The starting design was a 64-residue minibinder, modelled with its second strand paired against the C-terminal strand of its target, an antibiotic biosynthesis monooxygenase from Caldilineaceae. All structures and effects on binding described here were computational predictions, not measurements.

Target sequence: MYASIRKGAVNSESNIAEVVRAIETGAFPILRGIAGFESAYIVRGDNDTFVAISIFADRAAAEASNQLILDWLRQNLGPMLAGPPEVMVGQVMLQA

Starting binder sequence: MELTEEQARQFAAEFAAYLRRKRPRGVILVAEPVPGGRVRLTAVMFEPSEEVLRVFDDIARRLQ

Folding the sequences together gives this model.
């Protein structure tokens, strides 16, 4: 399994609930439509940060998800984000 | 943190052994290859206990 991890920040704490809800309602359906999709999570971090994780059967699916979601984020949530999210793709070593 | 592939496998095995015993939820460990034949090991943890964080740190210190 491969994970795409996107770490970002909102530009105001008052936006984080709206950003999380928008990701759940707008971005997760896009992820679910990608072949090989396994699961997706959004985690609120400290200091107005968030981490979005999506897990796929193979690396190509995980990498393709990054392009789609980064485009979606820019188009739908760009004004509420402090900047472009940090993105990585890697192999899932364990999941509990 | 950046490790060799062998170190990353050992980290994953030791942390997995701990997690199987305690059965916490919401842990994902991911290895991203980086230049120099190494991997960047990233853990995402949902509401980890202080014990989970301490075990993670103890393994990390020993393997660095």
């Amino acid at each position: 399994m491969y994970a795409s991890i996107r770490k970002g920040a909102v530009n105001s704490e008052s936006n984080i609930a709206e950003v999380v809800r928008a990701i759940e309602t707008g971005a997760f359906p896009i992820l679910r439509g990608i072949a090989g999709f396994e699961s997706a999570y959004i985690v609120r971090g400290d200091n107005d940060t968030f981490v979005a994780i999506s897990i796929f059967a193979d690396r190509a699916a995980a990498e393709a998800s990054n392009q789609l979601i980064l485009d979606w984020l820019r188009q739908n949530l760009g004004p509420m984000l402090a900047g472009p999210p940090e993105v990585m793709v890697g192999q899932v070593m364990l999941q509990a | 943190m950046e490790l060799t592939e062998e170190q990353a496998r050992q980290f994953a095995a030791e942390f997995a052994a701990y997690l199987r015993r305690k059965r916490p939820r919401g842990v994902i460990l991911v290895a991203e290859p980086v230049p120099g034949g190494r991997v960047r090991l990233t853990a995402v943890m949902f509401e980890p206990s202080e014990e989970v964080l301490r075990v993670f740190d103890d393994i990390a210190r020993r393997l660095q």

Backbone hydrogen bonds joined binder Gly26 and Val27 to target Ala96, binder Leu29 to target Met93 and Leu94, and binder Ala31 to target Gln91. On one face of the paired strands, binder Ala12, Phe15, Leu19, Leu29 and Ala31 gathered around target Met93 and Leu94. On the other, binder Ile28, Val30, Glu32, Thr42 and Val44 covered a largely hydrophobic target sheet that included Ile5, Tyr41, Ile53 and Met88. Every substitution was made in the binder, on the best design so far.

The first mutant was p.Val30Leu + p.Ala31Gly. Val30 had rested on target Ala3, Ile5 and Gly90, and Ala31 on target Met93. The mutant came out behind in the prediction and could not be placed reliably. Leucine may have crowded the sheet, or glycine may have loosened the pairing strand.

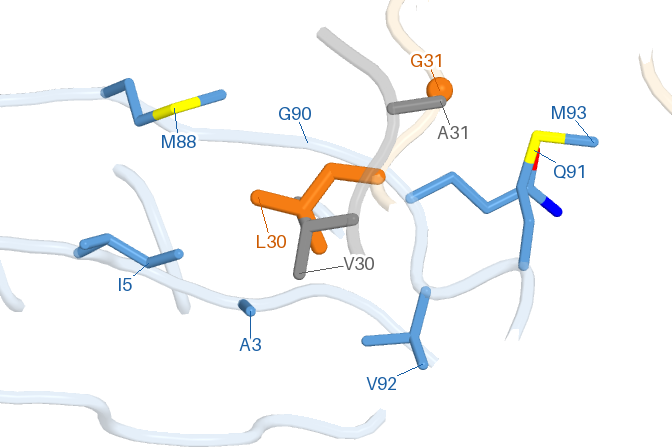
Binder p.Val30Leu + p.Ala31Gly near target Ile5, Gly90, Gln91 and Met93, with old side chains gray, new ones orange and target residues blue. Throughout, dashed lines are the polar contacts of just the one model drawn; only those that persist from model to model count as bonds in the text.

In p.Arg9Leu + p.Val27Thr + p.Leu41Lys, Arg9 of the first helix and Leu41 of the third strand had only grazed target Met93, while Val27 had paired with target Ala96. Predicted affinity decreased, and no dependable pose emerged. Placing a charged lysine at a probably sheltered position was one possible cause.

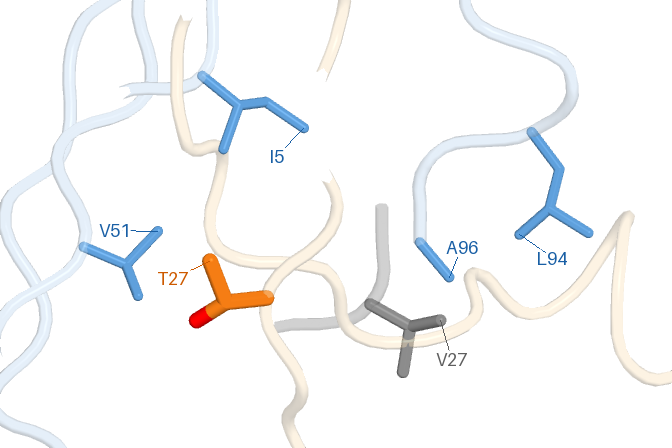
Binder p.Val27Thr, overlaid on the earlier pose, with target Ile5, Val51, Leu94 and Ala96.

The mutant p.Phe15Asp + p.Ile28Tyr altered both faces, where Phe15 had met target Leu94 and Ile28 target Tyr41. It fell behind in the prediction, with its position uncertain. Burying a carboxylate beside leucine is usually costly, although the bulk of tyrosine could also have contributed.

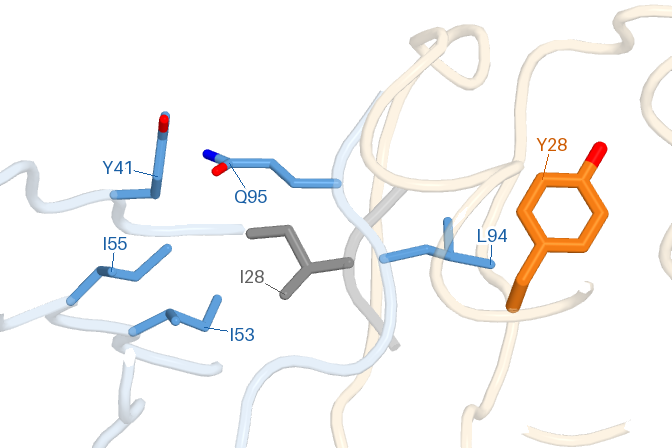
Binder p.Ile28Tyr, overlaid on the earlier pose, with target Tyr41, Ile53 and Ile55.

The single substitution p.Ala16Ile enlarged a first-helix residue that had lightly touched target Leu94. Predicted affinity dropped, and the binder had no well-defined placement. The space between helix and sheet was probably too tight for a branched side chain.

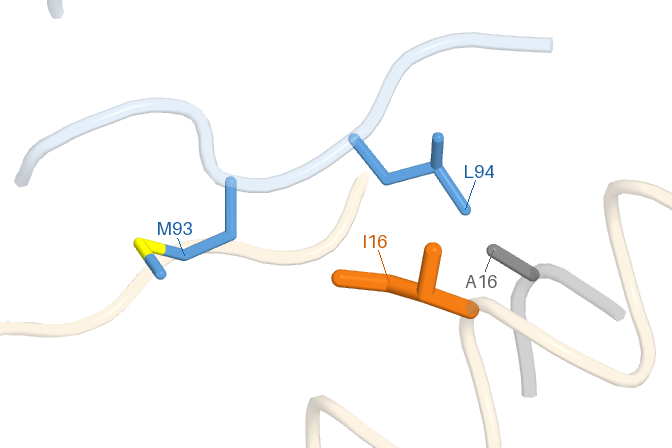
Binder p.Ala16Ile beside target Met93 and Leu94.

Next, p.Leu29Gln + p.Ala31Asn + p.Glu32Met rewrote much of the pairing strand. Leu29 had lain against target Met93 and Leu94, Ala31 against target Met93, and Glu32 against target Met88 and Val89. The prediction put this mutant behind and offered no trustworthy pose. Polar amides plausibly made poor partners for the nonpolar target side chains.

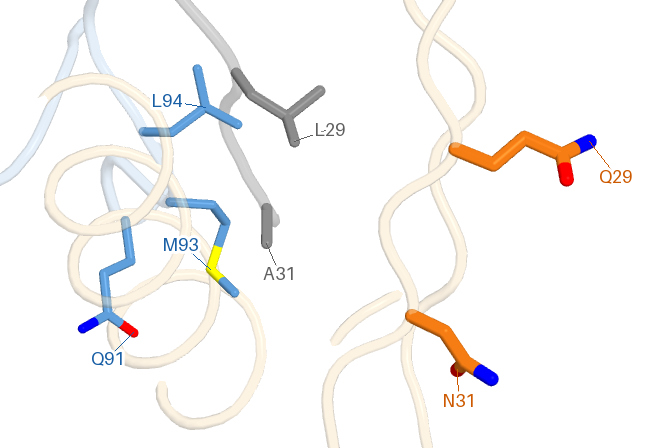
Binder p.Leu29Gln + p.Ala31Asn, overlaid on the earlier pose, with target Gln91, Met93 and Leu94.

With p.Leu29Val + p.Glu32Met, the neighbor of target Met93 and Leu94 stayed hydrophobic, while the glutamate over target Met88 again became methionine. Predicted affinity decreased. The complex was too uncertain for contacts to show which substitution was responsible.

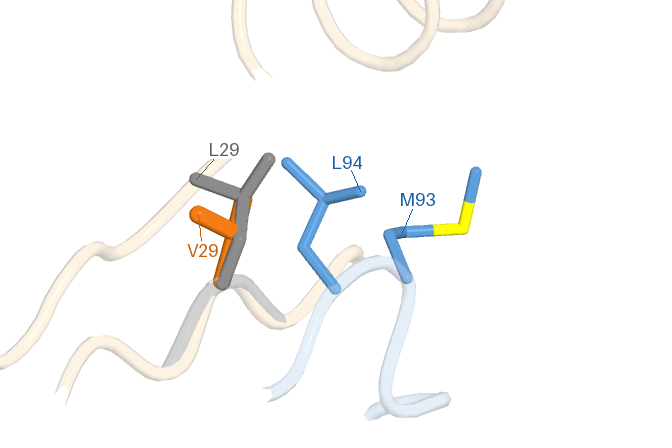
Binder p.Leu29Val beside target Met93 and Leu94.

The pair p.Val30Asp + p.Ala31Asn placed polar groups where Val30 had covered target Ala3, Ile5 and Gly90 and Ala31 had met target Met93. This mutant came out behind in the prediction, without a settled binding mode. Both groups would presumably have shed water while finding few polar partners in return.

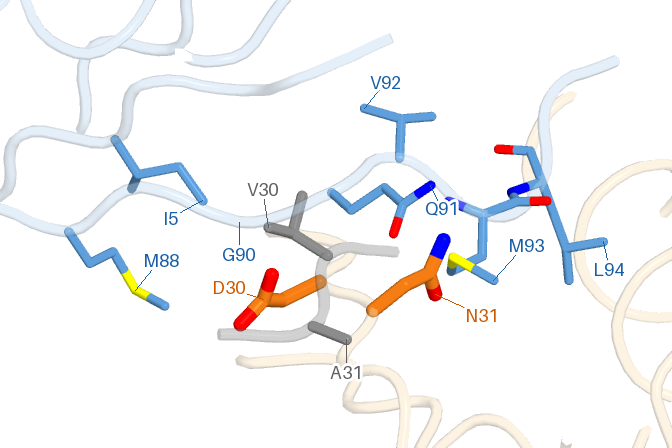
Binder p.Val30Asp + p.Ala31Asn near target Ile5, Gly90, Gln91 and Met93.

In p.Arg25Ser + p.Leu29Val, a loop arginine that had brushed target Ala96 was shortened along with the leucine on target Met93 and Leu94. Predicted affinity was essentially unchanged, so the starting design was kept. Val29 preserved the backbone bonds and the packing against target Leu94 but not Met93, and binder Glu32 lost target Val89. Valine thus seemed tolerable, casting suspicion on p.Glu32Met in the earlier pair, although compensation by Ser25 remained possible.

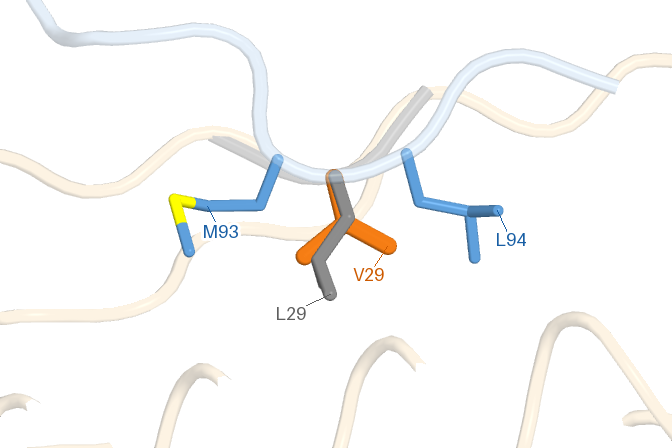
Binder p.Leu29Val with target Met93 and Leu94.

The substitution p.Phe46Leu changed a loop residue that had made no consistent target contact. Predicted affinity increased, and this became the best design so far. Leu46 settled against target Tyr41, binder Leu19 reached target Ala96, and binder Ile28 reached target Val92, though binder Ala12 lost target Met93. The smaller aliphatic side chain apparently fitted a site that the rigid ring could not use.

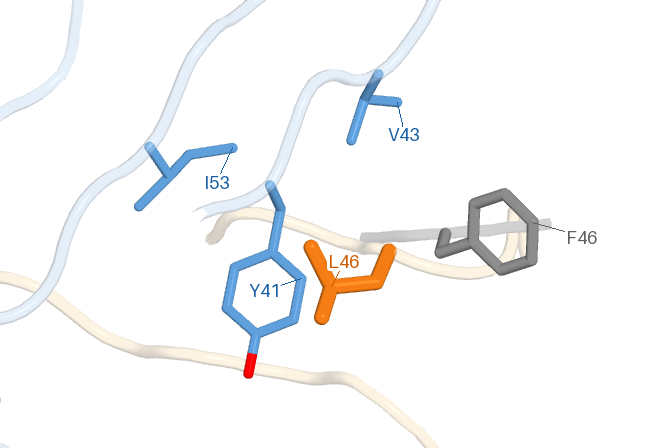
Binder p.Phe46Leu near target Tyr41, Val43 and Ile53.

On that background came p.Pro24Tyr + p.Leu29Tyr + p.Leu46Ala. Loop residue Pro24 had skimmed target Ala96, Leu29 had contacted target Met93 and Leu94, and Leu46 had met target Tyr41. The mutant came out far behind in the prediction and lacked a credible pose. Crowding at position 29 and lost packing at 46 were both plausible causes.

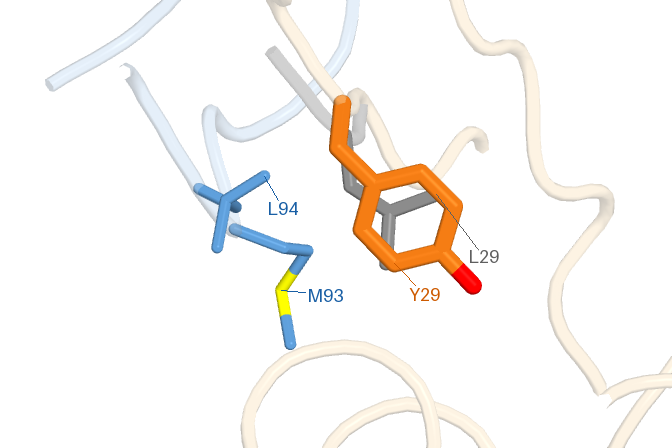
Binder p.Leu29Tyr beside target Met93 and Leu94.

The mutant p.Arg25Leu + p.Val30Ile + p.Glu32Asp changed the loop residue near target Ala96, the valine over target Ala3, Ile5 and Gly90, and the glutamate beside target Met88 and Val89. Predicted affinity fell. Asp32 traded its packing for a salt bridge to target Arg59, and Ile30 exchanged target Ala3 for Gln91 and Val92. Other contacts appeared, but binder Leu19 lost target Ala96 and binder Leu46 lost target Tyr41. The binder may have shifted at a cost that the new ion pair did not repay.

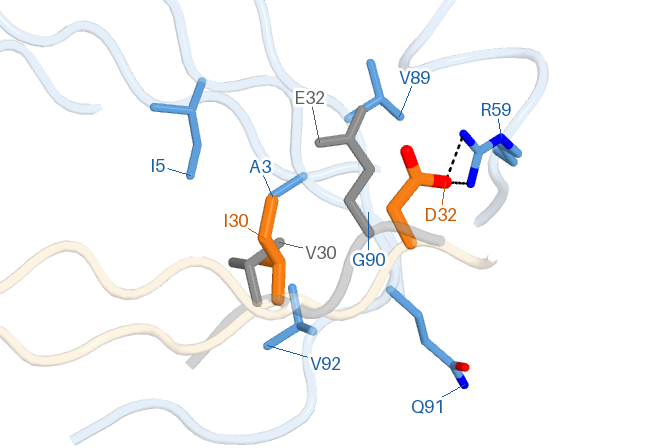
Binder p.Val30Ile + p.Glu32Asp near target Ala3, Ile5, Arg59 and Gly90.

In p.Ile28Leu + p.Leu46Ser + p.Asp57Glu, Ile28 had touched target Val92 and Leu46 target Tyr41, while Asp57 in the second helix had no regular target partner. The result came out behind in the prediction. Leu28 added target Gln95, but Ser46 only grazed target Val43, and binder Leu19 lost target Ala96. Removing the hydrophobic contact at position 46 was a likely contributor.

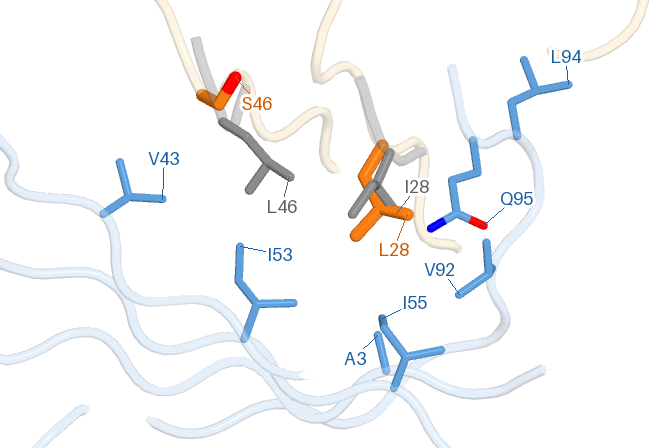
Binder p.Ile28Leu + p.Leu46Ser near target Val43, Ile53, Val92 and Gln95.

The combination p.Ala13Arg + p.Ala16Gly + p.Met45Gln involved the first helix and third strand. Ala13 had been clear of the target, Ala16 by now rested on target Leu94, and Met45 had brushed target Val43. This mutant came out ahead in the prediction, and all three substitutions were carried forward. Arg13 remained clear, Gly16 eased away from target Leu94, Gln45 stayed marginal, and binder Val44 gained target Ile5. Extra room at position 16 would agree with the isoleucine result, but a more polar binder surface might equally have helped.

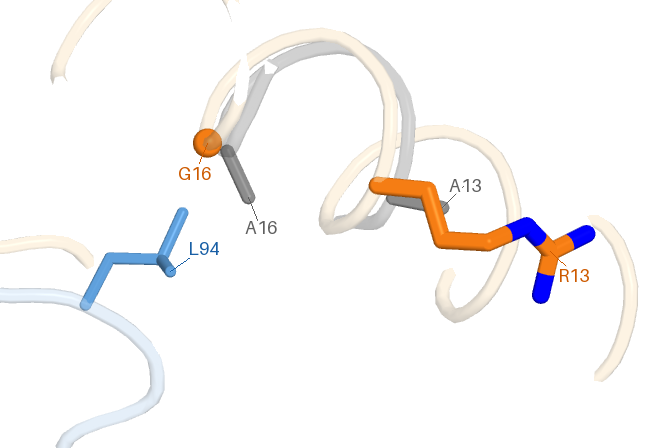
Binder p.Ala13Arg + p.Ala16Gly with target Leu94.

The substitution p.Val27Met replaced a strand residue whose backbone had bonded to target Ala96. Predicted affinity decreased sharply. The bond survived, and binder Thr42 gained target Met88 as binder Val44 lost target Ile5. These modest changes hardly explained the loss; perhaps β-branched valine had been holding the strand in shape.

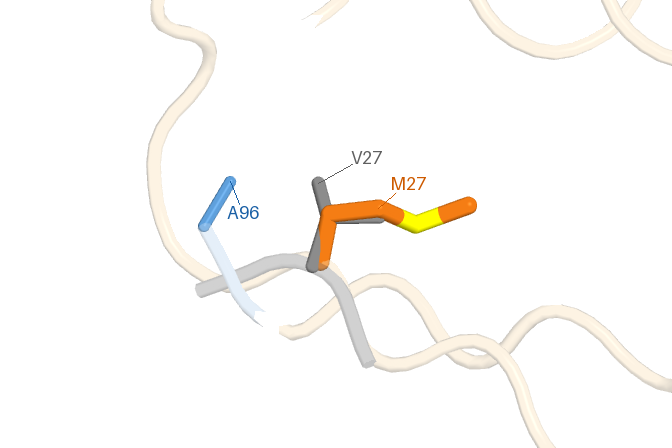
Binder p.Val27Met beside target Ala96.

In p.Gln7Arg + p.Pro24Ile, binder Gln7 of the first helix had lacked any lasting target contact, and Pro24 had just reached target Ala96. Predicted affinity increased greatly, making this the best design so far. Neither new residue engaged the target more closely. Instead, binder Ala12, Ile28 and Val30 gained target Met93, Gln95 and Met88, respectively, while binder Phe15 and Leu19 lost their packing on target Leu94 and Ile28 left target Val92. Removing proline may have let the loop reseat the adjoining strand, but its effect was not separated from that of Arg7.

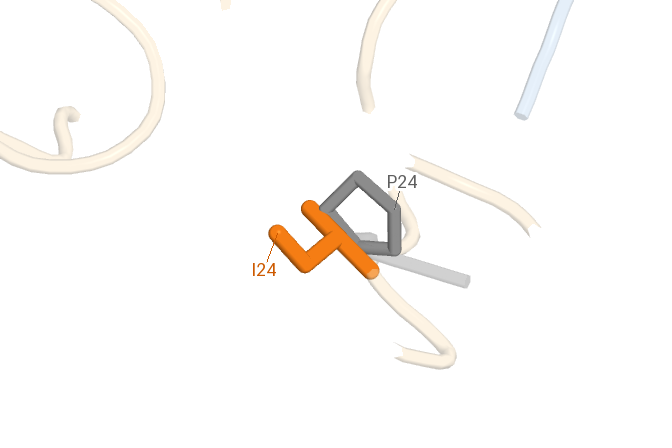
Binder p.Pro24Ile, with no target residue near enough to be drawn.

With p.Leu29Phe, an aromatic ring replaced the leucine against target Met93 and Leu94. The prediction placed this mutant far behind. Phe29 kept the local contacts, yet binder Ile28 lost target Ile53 and Gln95, and binder Val30 lost target Met88. The ring probably acted as a wedge, disturbing packing on the opposite face of the strand.

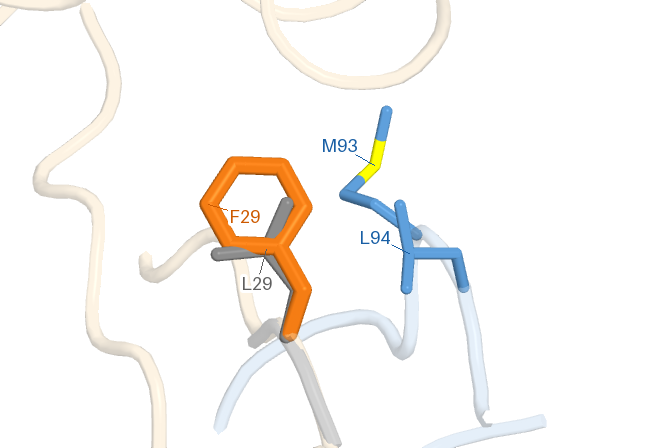
Binder p.Leu29Phe beside target Met93 and Leu94.

The mutant p.Phe15Trp + p.Leu19Lys altered the first helix, where Phe15 had lightly touched target Leu94 and Leu19 had leaned on target Ala96. Predicted affinity fell steeply, and no reliable complex was obtained. Either the larger ring or the new charge could have disrupted the hydrophobic packing between helix and sheet.

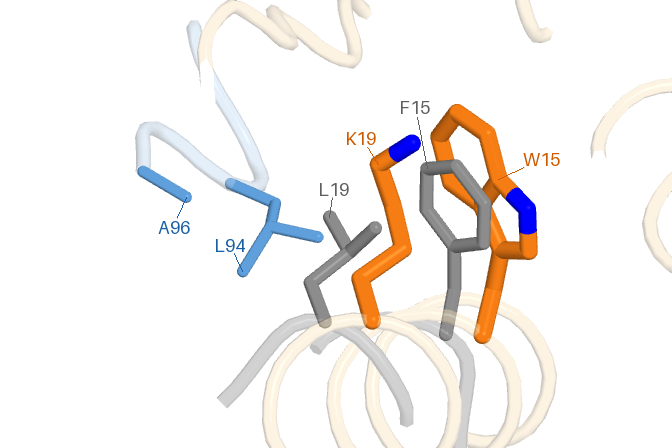
Binder p.Phe15Trp + p.Leu19Lys near target Leu94 and Ala96.

The substitution p.Leu46Tyr put a ring where leucine had come to span target Tyr41 and Val43. It came out far behind in the prediction. Tyr46 retained only target Tyr41, and binder Ile28 lost target Ile53. As with the original phenylalanine, an aromatic side chain seemed a poorer fit than leucine.

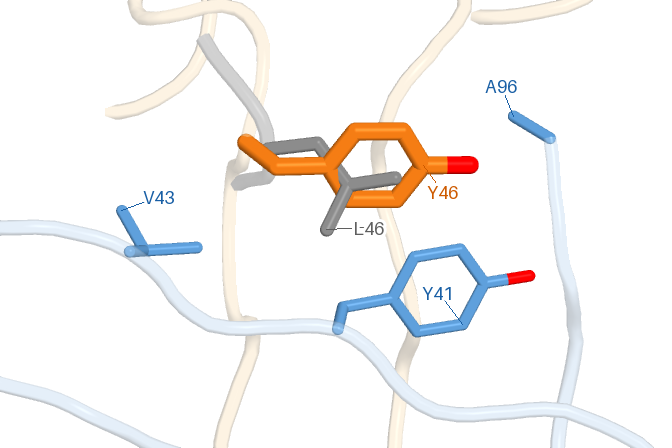
Binder p.Leu46Tyr near target Tyr41, Val43 and Ala96.

The best design overall was therefore p.Gln7Arg + p.Ala13Arg + p.Ala16Gly + p.Pro24Ile + p.Met45Gln + p.Phe46Leu. It came out far ahead of the starting design in the prediction, with a confidently modelled interface.

Final binder sequence: MELTEERARQFAREFGAYLRRKRIRGVILVAEPVPGGRVRLTAVQLEPSEEVLRVFDDIARRLQ

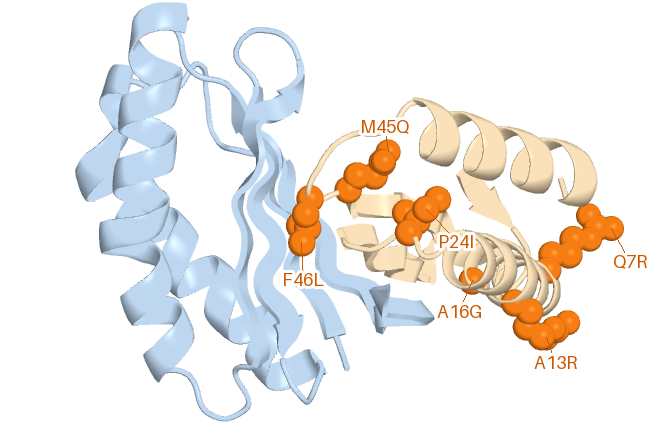
The whole final complex, with the target pale blue, the binder pale orange and side chains that differ from the start as orange spheres.

Against this target, the predictions favored a binder strand whose backbone, from Gly26 to Ala31, paired with the target edge from Gln91 to Ala96, flanked by compact hydrophobic side chains. On one face, binder Ala12, Leu29 and Ala31 met target Met93, with Leu29 also on target Leu94 and binder Leu19 on target Ala96. On the other, binder Ile28 covered target Tyr41, Ile53 and Ile55, and binder Val30 covered target Ala3, Ile5, Met88 and Gly90, supported by binder Glu32, Thr42 and Val44. Leucine was preferred at binder position 46, against target Tyr41 and Val43, as were valine at 27 and a small residue at 16. Isoleucine at 24 was favored in company with arginine at 7.

The predictions disfavored aromatic rings at binder positions 29 and 46, methionine at 27 and isoleucine at 16. Polar or charged replacements at 15, 19, 29, 30, 31 and 46 also fared poorly, although they were tried only alongside other substitutions. Predicted affinity appeared to depend more on how well the whole strand was seated than on added bulk or any one new contact.